Engineer: The target is a bacterial Sel1 repeat family protein: MKSATHATSLFTAIPLSLLLLAGCSSTTQQEEQLNNPDWVMEKVEEAYKKKEYERAFHLLFPVAVAGDARAQYTLGYLYHHGFGVEKDDQQAMQWIQRAAAQGHAKAIKALKNR

The starting binder is a nanobody: QVQLQESGGGLVQAGESLRLSCAASGGISSRYLMGWFRQAPGKEREFVASIDNDNSPLYAMDFVKGRFTISRDNSKNTLYLQMNSLKPEDTAVYYCAALGASPGYRSEDAEQYWGQGTQVTVSS

The two are predicted to dock like this:
Amino acid sequence: MKSATHATSLFTAIPLSLLLLAGCSSTTQQEEQLNNPDWVMEKVEEAYKKKEYERAFHLLFPVAVAGDARAQYTLGYLYHHGFGVEKDDQQAMQWIQRAAAQGHAKAIKALKNR
Amino acid sequence: QVQLQESGGGLVQAGESLRLSCAASGGISSRYLMGWFRQAPGKEREFVASIDNDNSPLYAMDFVKGRFTISRDNSKNTLYLQMNSLKPEDTAVYYCAALGASPGYRSEDAEQYWGQGTQVTVSS
């Protein structure tokens, strides 16, 4: 057991402050962070803009299931429009209701305007 | 009614491999976006990997992707998680989940379905 197996501790989610340290890092590809809602929503927006709707749909579930209201609202949006998933207004409503229960403003407005 | 049952957990030493299986009720594995989550003692449940209807996987982190592989065999209604190079920090209860119906299929509600979990313990 003498292998100098060094865990690359750089795989941990790197906070914005590390970027501000002007870290002496060479070009570093940002790691996937599917448990980080902010990272996921950024990637969802990228996929949506490229019309990769099935990818956007898939990306949302880890954080929506974990309770992220933005992701829950966005899933409802995809179900309502049939983007990346068969259009299903019942599913759309259920996800929007979960987001609204957490105070998501657009989800609350959507329930009032239906 | 969706039912999921995990198996394949156990006690292993660091560096060893395990393969988890999740038996799903008929037709579910091909009609749902399926995934694996884990929960270590005192921590919240966290995403590990998921796989869509086209067998396109997502992994929580790149280093999980290099060590873990999600797959399924729809003819057996079984989801798998191959875990290689296990580390003590992988110790957790692993849960199989049916996350949402795939395109072209409808579920009767928006509920996620979970198995009971299988314990994985990695000793150093």

How does it sit?

Analyst: Mostly against the target's helices. With each chain numbered sequentially, binder L33, S50, D52, L58 and L99 gather around target H58 and F61, while framework F37, F47 and W114 cover target L34, P62 and V65. The CDR3 loop reaches a more polar patch, including target D88, Q91, Q94 and R98. All structures and effects here are computed predictions for the interface, not measurements.

Engineer: In the model, does L58M+Y59F+G100S+D109P tighten or loosen the complex?

Analyst: It loosens the modelled complex greatly, leaving no reliable pose. Binder L58 in CDR2 normally rests against target L34, H58 and L59, and D109 in CDR3 hydrogen-bonds through its backbone to target Q91. Methionine may fit less snugly, and proline constrains the backbone, but neither is tested separately.

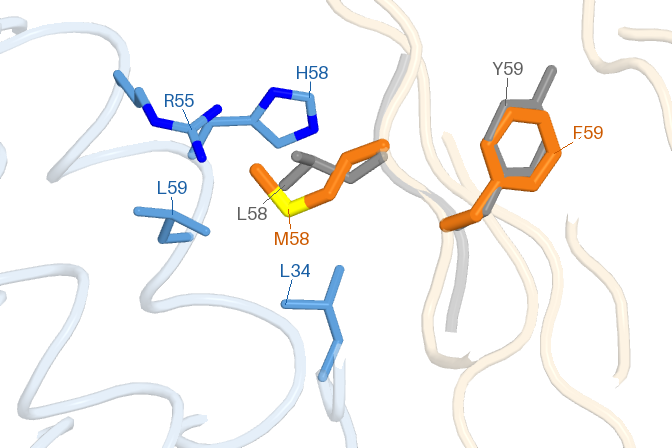
L58M and Y59F near target L34, H58 and L59, overlaid on the earlier pose, with old side chains gray, new ones orange and target residues blue. Throughout, dashed lines are the polar contacts of just the one model drawn; a bond that most other predictions lack is treated as absent in the text.

Engineer: Could L58F alone cost the binder some of its grip?

Analyst: Yes, the predicted grip loosens sharply, and the binder's placement becomes uncertain. Phenylalanine is hydrophobic too, so the space beside target L34, H58 and L59 probably selects for leucine's size and shape.

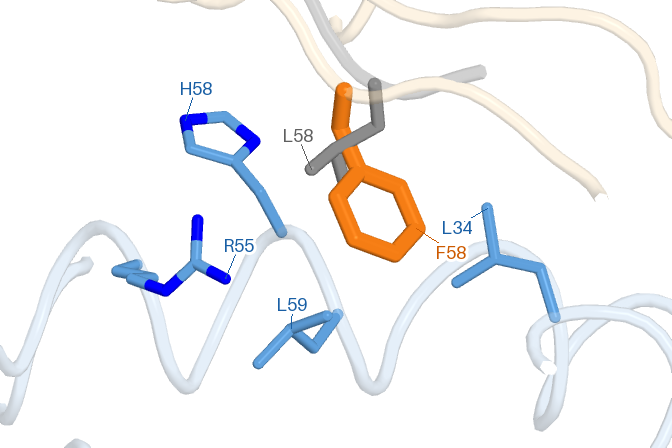
L58F beside target L34, R55, H58 and L59.

Engineer: Estimate whether L33Y+I51R+Y59E+A110H improves, impairs or maintains binding.

Analyst: It likely impairs binding severely, with no dependable pose predicted. Binder L33 in CDR1 lies against target H58 and F61, and A110 in CDR3 against target Q91 and Q94. Larger rings could crowd either spot, though the new charges at binder 51 and 59 might also matter.

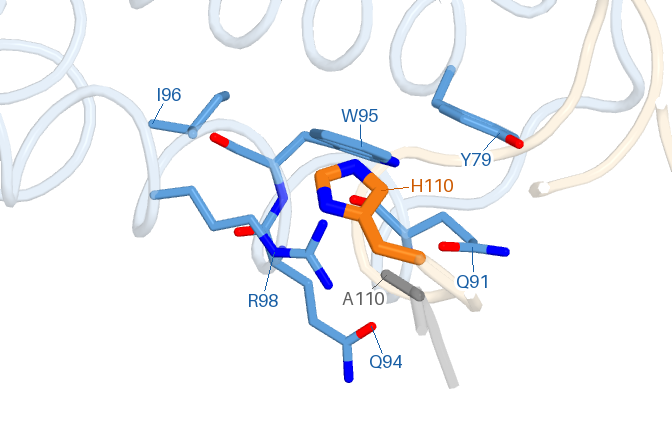
A110H near target Q91, Q94 and W95, overlaid on the earlier pose.

Engineer: Does L99R+G104A+S107T+E108L tighten or loosen the modelled complex?

Analyst: It comes out far looser, with no settled arrangement. All these replacements are in CDR3. Arginine puts a charge where binder L99 meets target F61, plausibly a poor match for that ring, and threonine may disturb binder S107's hydrogen bond to target Q91.

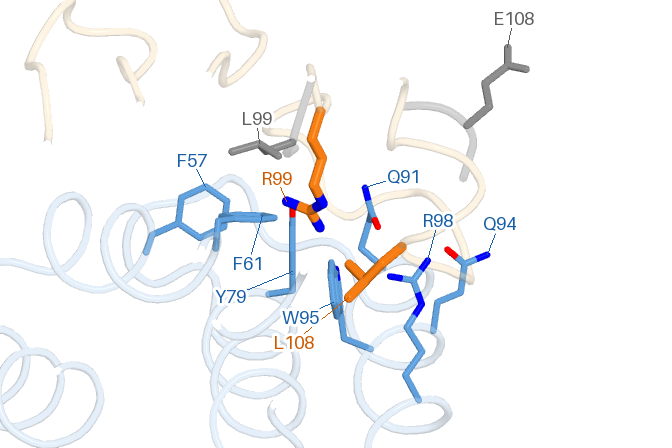
L99R and E108L near target F61, Q94 and W95, overlaid on the earlier pose.

Engineer: Could D109N weaken the grip?

Analyst: Yes, the predicted grip weakens greatly, and no pose is trustworthy. The contacts don't explain this, since binder D109 bonds to target Q91 through its backbone, which asparagine shares. The aspartate may help shape CDR3.

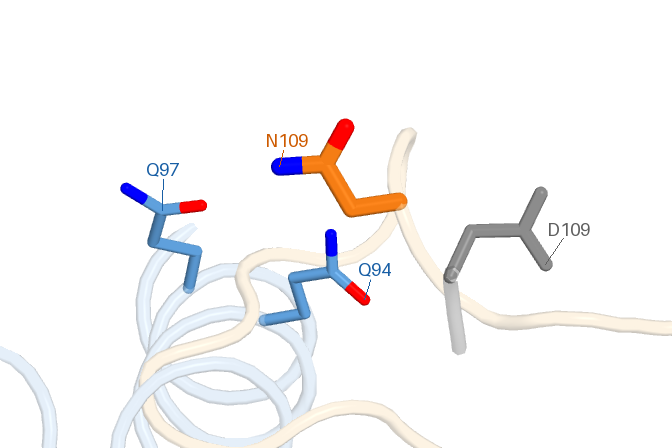
D109N near target Q94 and Q97, overlaid on the earlier pose.

Engineer: Would S50T+L58T+G100M+G104H improve, impair or maintain binding?

Analyst: It likely impairs binding badly, and the model cannot place the binder with confidence. Threonine adds a methyl group where binder S50 hydrogen-bonds to target H58, and offers less nonpolar surface than binder L58. Replacing the glycines could also restrict CDR3, so the cause stays open.

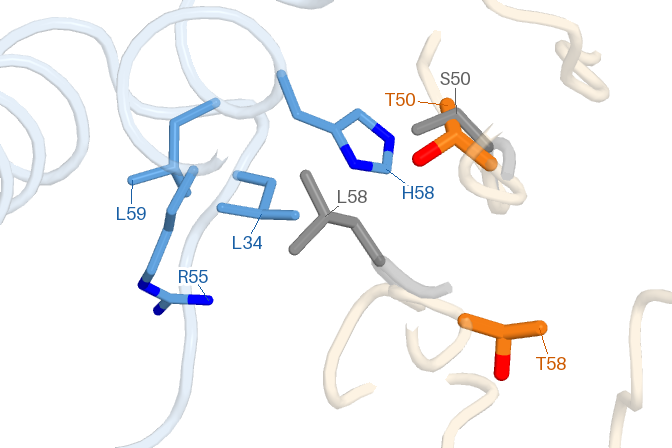
L58T and S50T near target L34, H58 and L59, overlaid on the earlier pose.

Engineer: In the model, does L33P+D52E+L99Y+G104Y make the complex tighter or looser?

Analyst: Much looser, with no convincing modelled pose. The binder gives up the leucines that meet target F61, while binder D52, against target H58, grows longer. Any of these could spoil the fit.

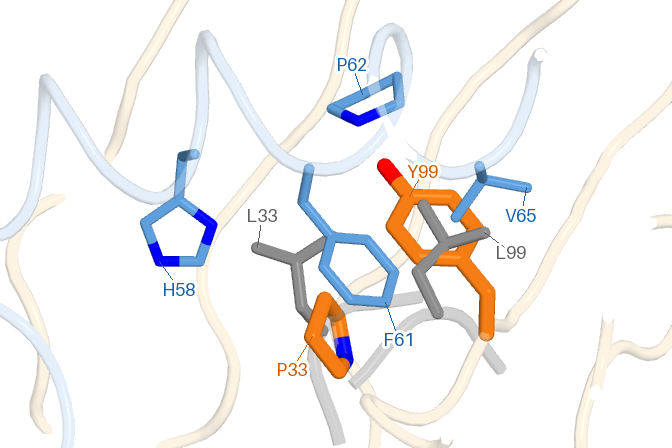
L99Y and L33P near target H58, F61, P62 and V65.

Engineer: Could D52E+S56A+G100D+P103R cost some grip?

Analyst: Yes, the predicted loss is large, and the pose is unresolved. Binder P103 lies against target G84, and arginine removes its rigid ring. Aspartate at binder 100 brings a charge near target F61. These are possible causes, as is D52E again.

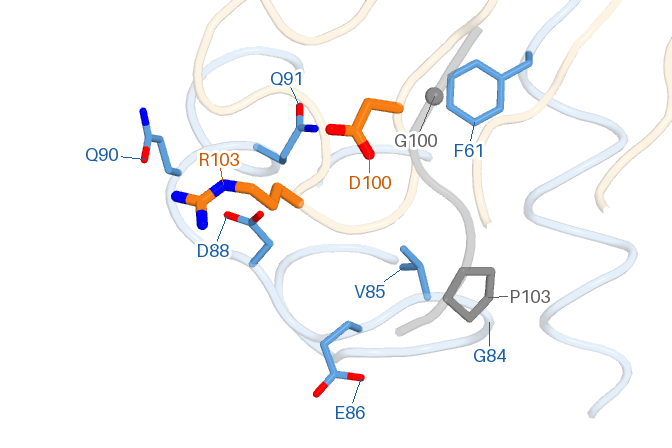
P103R and G100D near target F61, G84 and E86, overlaid on the earlier pose.

Engineer: Estimate whether D52S+Y105R+R106K+A110P improves, impairs or maintains binding.

Analyst: It likely improves binding, and this design becomes the running best. The predicted pose shifts. Binder P110 rests on target Q94, W95 and R98, whereas alanine met Q91 and Q94. Proline's ring may suit the tryptophan surface. Binder K106 only grazes target Q94, giving up arginine's salt bridge to target D88 and hydrogen bond to the backbone of target K87. Binder R105 brushes target Q90 and Q91, where tyrosine had no steady contact, and binder S52 touches target H58 more lightly than aspartate did.

Elsewhere, binder F37, S50 and L99 gain contact with target P62, F61 and F57, respectively. Binder D54 is no longer close to the like charge of target E54, though binder Q112 loses its hydrogen bond to target R98. Better packing may outweigh the lost polar bonds, but no single replacement can take the credit.

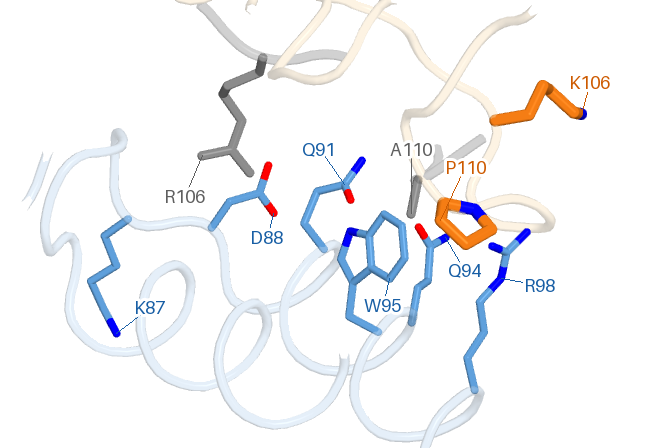
A110P and R106K near target D88, Q94, W95 and R98.

Engineer: On that running best, does G35R+S50V+L99P+E108S tighten or loosen the modelled complex?

Analyst: It loosens it drastically, leaving no credible pose. Binder L99 now nestles among target F57, F61, L75 and W95, which proline probably cannot reach as well. Valine lacks binder S50's hydroxyl for bonding to target H58, and arginine at binder 35 may crowd target F61.

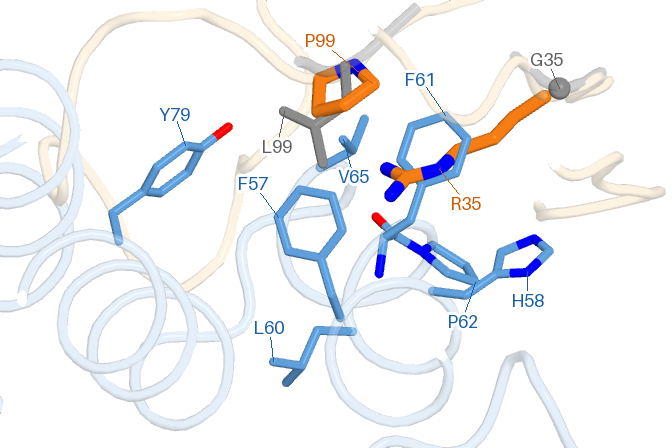
L99P and G35R near target F57, H58 and F61, overlaid on the earlier pose.

Engineer: Could L33I cost the binder some grip?

Analyst: Yes, the predicted grip loosens greatly. Binder L33 contacts target F57, H58 and F61, while isoleucine keeps the phenylalanines but loses H58. Branching closer to the backbone apparently fits this surface less well, despite the identical size.

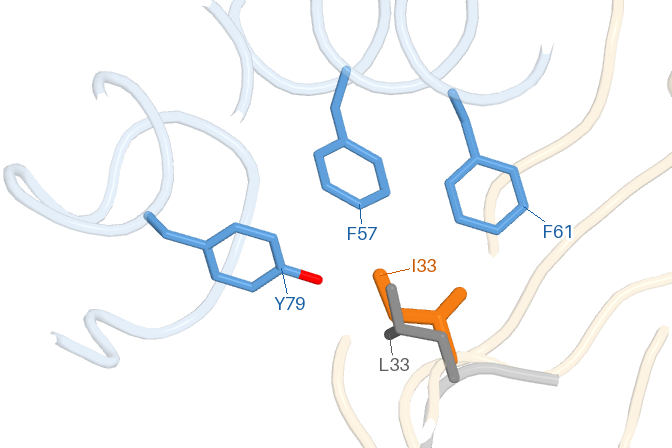
L33I near target F57, F61 and Y79, with the old binder overlaid on the new pose.

Engineer: Is Q112L expected to improve, impair or maintain binding?

Analyst: It likely improves binding, and is carried into the running best. Glutamine at this CDR3 position lies against target W95, whereas leucine settles against target V65, which binder F37 and W114 also touch. It probably extends that hydrophobic cluster, at little polar cost because the hydrogen bond to target R98 is already gone.

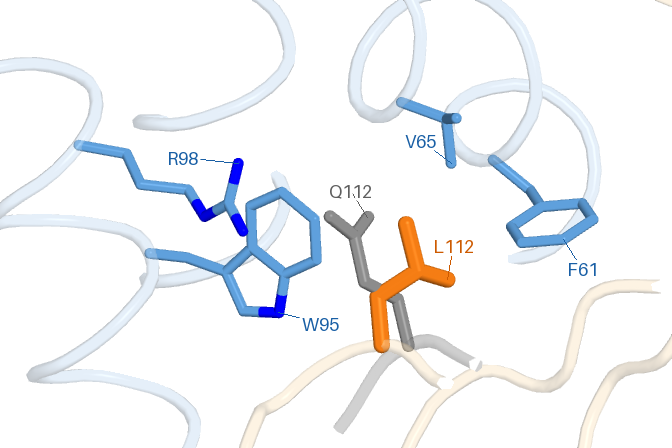
Q112L near target F61, V65, W95 and R98.

Engineer: Does M34Y+S50H+S52N+L99P tighten or loosen the modelled complex?

Analyst: It is far looser than the running best, and its geometry is uncertain. Binder S50 and S52 both sit against target H58 at this point, so larger side chains may not fit. Proline again displaces binder L99, and tyrosine adds bulk at binder 34, which only skims target F61. Their effects can't be separated.

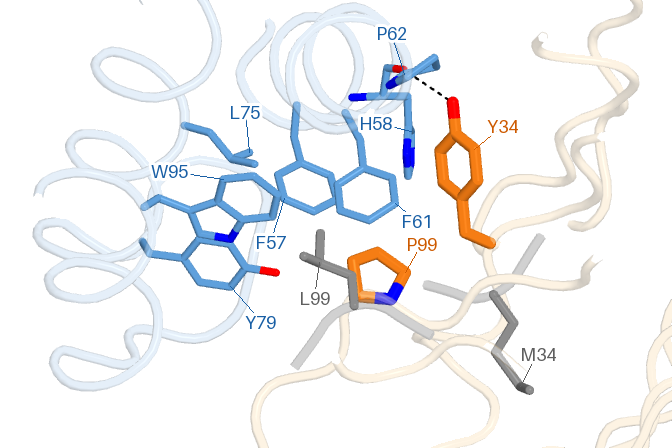
L99P and M34Y near target F57, F61, L75 and W95.

Engineer: Could Y59G loosen the grip?

Analyst: Yes, the predicted grip falls steeply, with no reliable placement. Binder Y59 only brushes target E32 and L34, so its contacts explain little. The tyrosine may support CDR2 and hold neighboring L58 in position.

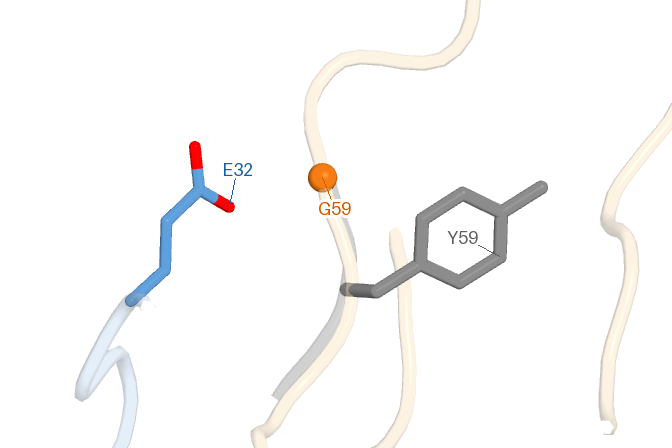
Y59G near target E32, overlaid on the earlier pose.

Engineer: Estimate whether P57A+L58P+Y59G+L99I improves, impairs or maintains binding.

Analyst: It likely impairs binding heavily, and no clear pose emerges. Y59G is predicted to do that alone, and proline also removes binder L58's side chain from beside target L34, H58 and L59. This step therefore says little about isoleucine at binder 99.

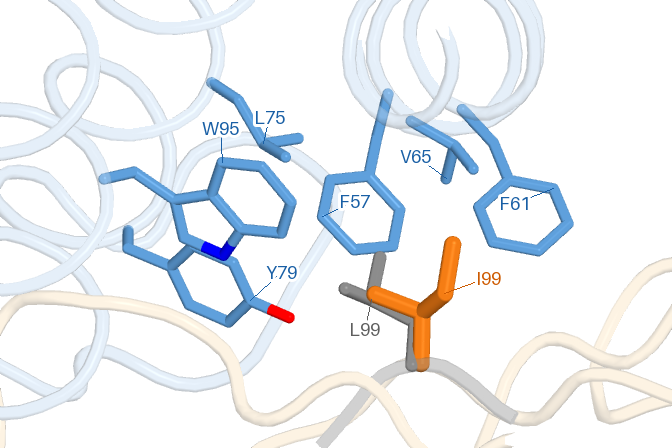
L99I near target F57, F61, L75 and W95, overlaid on the earlier pose.

Engineer: In the model, does L33D+M34F+I51R+R105Q tighten or loosen the complex?

Analyst: It loosens the modelled complex greatly, leaving the pose in doubt. Aspartate puts a charge where binder L33 meets target F57, H58 and F61, probably a costly burial. Binder R105 now lies along target Q91 and hydrogen-bonds to target Q94, which the shorter glutamine may not manage. The other replacements could contribute too.

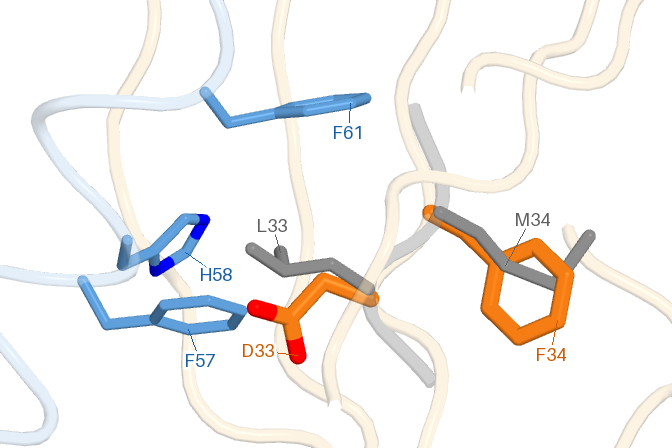
L33D and M34F near target F57, H58 and F61, overlaid on the earlier pose.

Engineer: Which design is best overall?

Analyst: The one carrying D52S+Y105R+R106K+A110P+Q112L, with a confidently modelled interface and far better predicted binding than the start.

Its sequence is: QVQLQESGGGLVQAGESLRLSCAASGGISSRYLMGWFRQAPGKEREFVASISNDNSPLYAMDFVKGRFTISRDNSKNTLYLQMNSLKPEDTAVYYCAALGASPGRKSEDPELYWGQGTQVTVSS

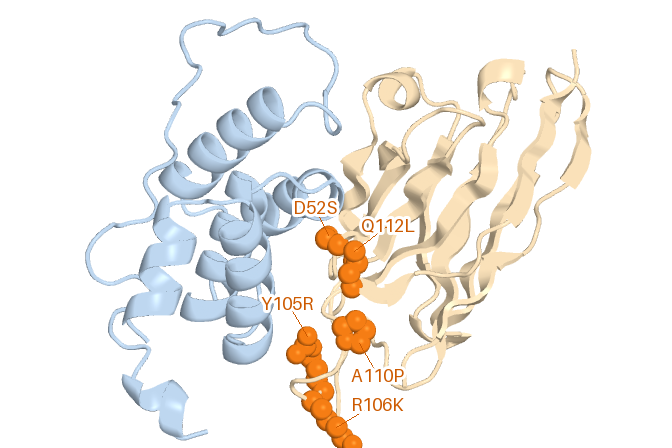
The whole final complex, with the target pale blue, the binder pale orange and side chains that differ from the start as orange spheres.

Engineer: What does this target want from a binder?

Analyst: The predictions favor closely fitted hydrophobic side chains. Binder L33, L58 and L99 cover the surface around target F57, H58 and F61, with small serines at binder 50 and 52 beside H58. The case for leucine is clearest at 33 and 58, since 99 never changes alone. Binder F37, L112 and W114 cover target V65, and binder F47 covers target L34 and P62.

On the polar side, they favor the CDR3 containing P110, where binder R105 and the backbone of D109 hydrogen-bond to target Q94, and binder E111 forms a salt bridge with target R98. The starting salt bridge to target D88 appears dispensable.

They disfavor even conservative replacements at binder 33, 58 and 109, as well as stripping the side chain from binder Y59. Added charge or bulk around target H58 and F61 also looks risky, though that evidence comes mostly from combined replacements.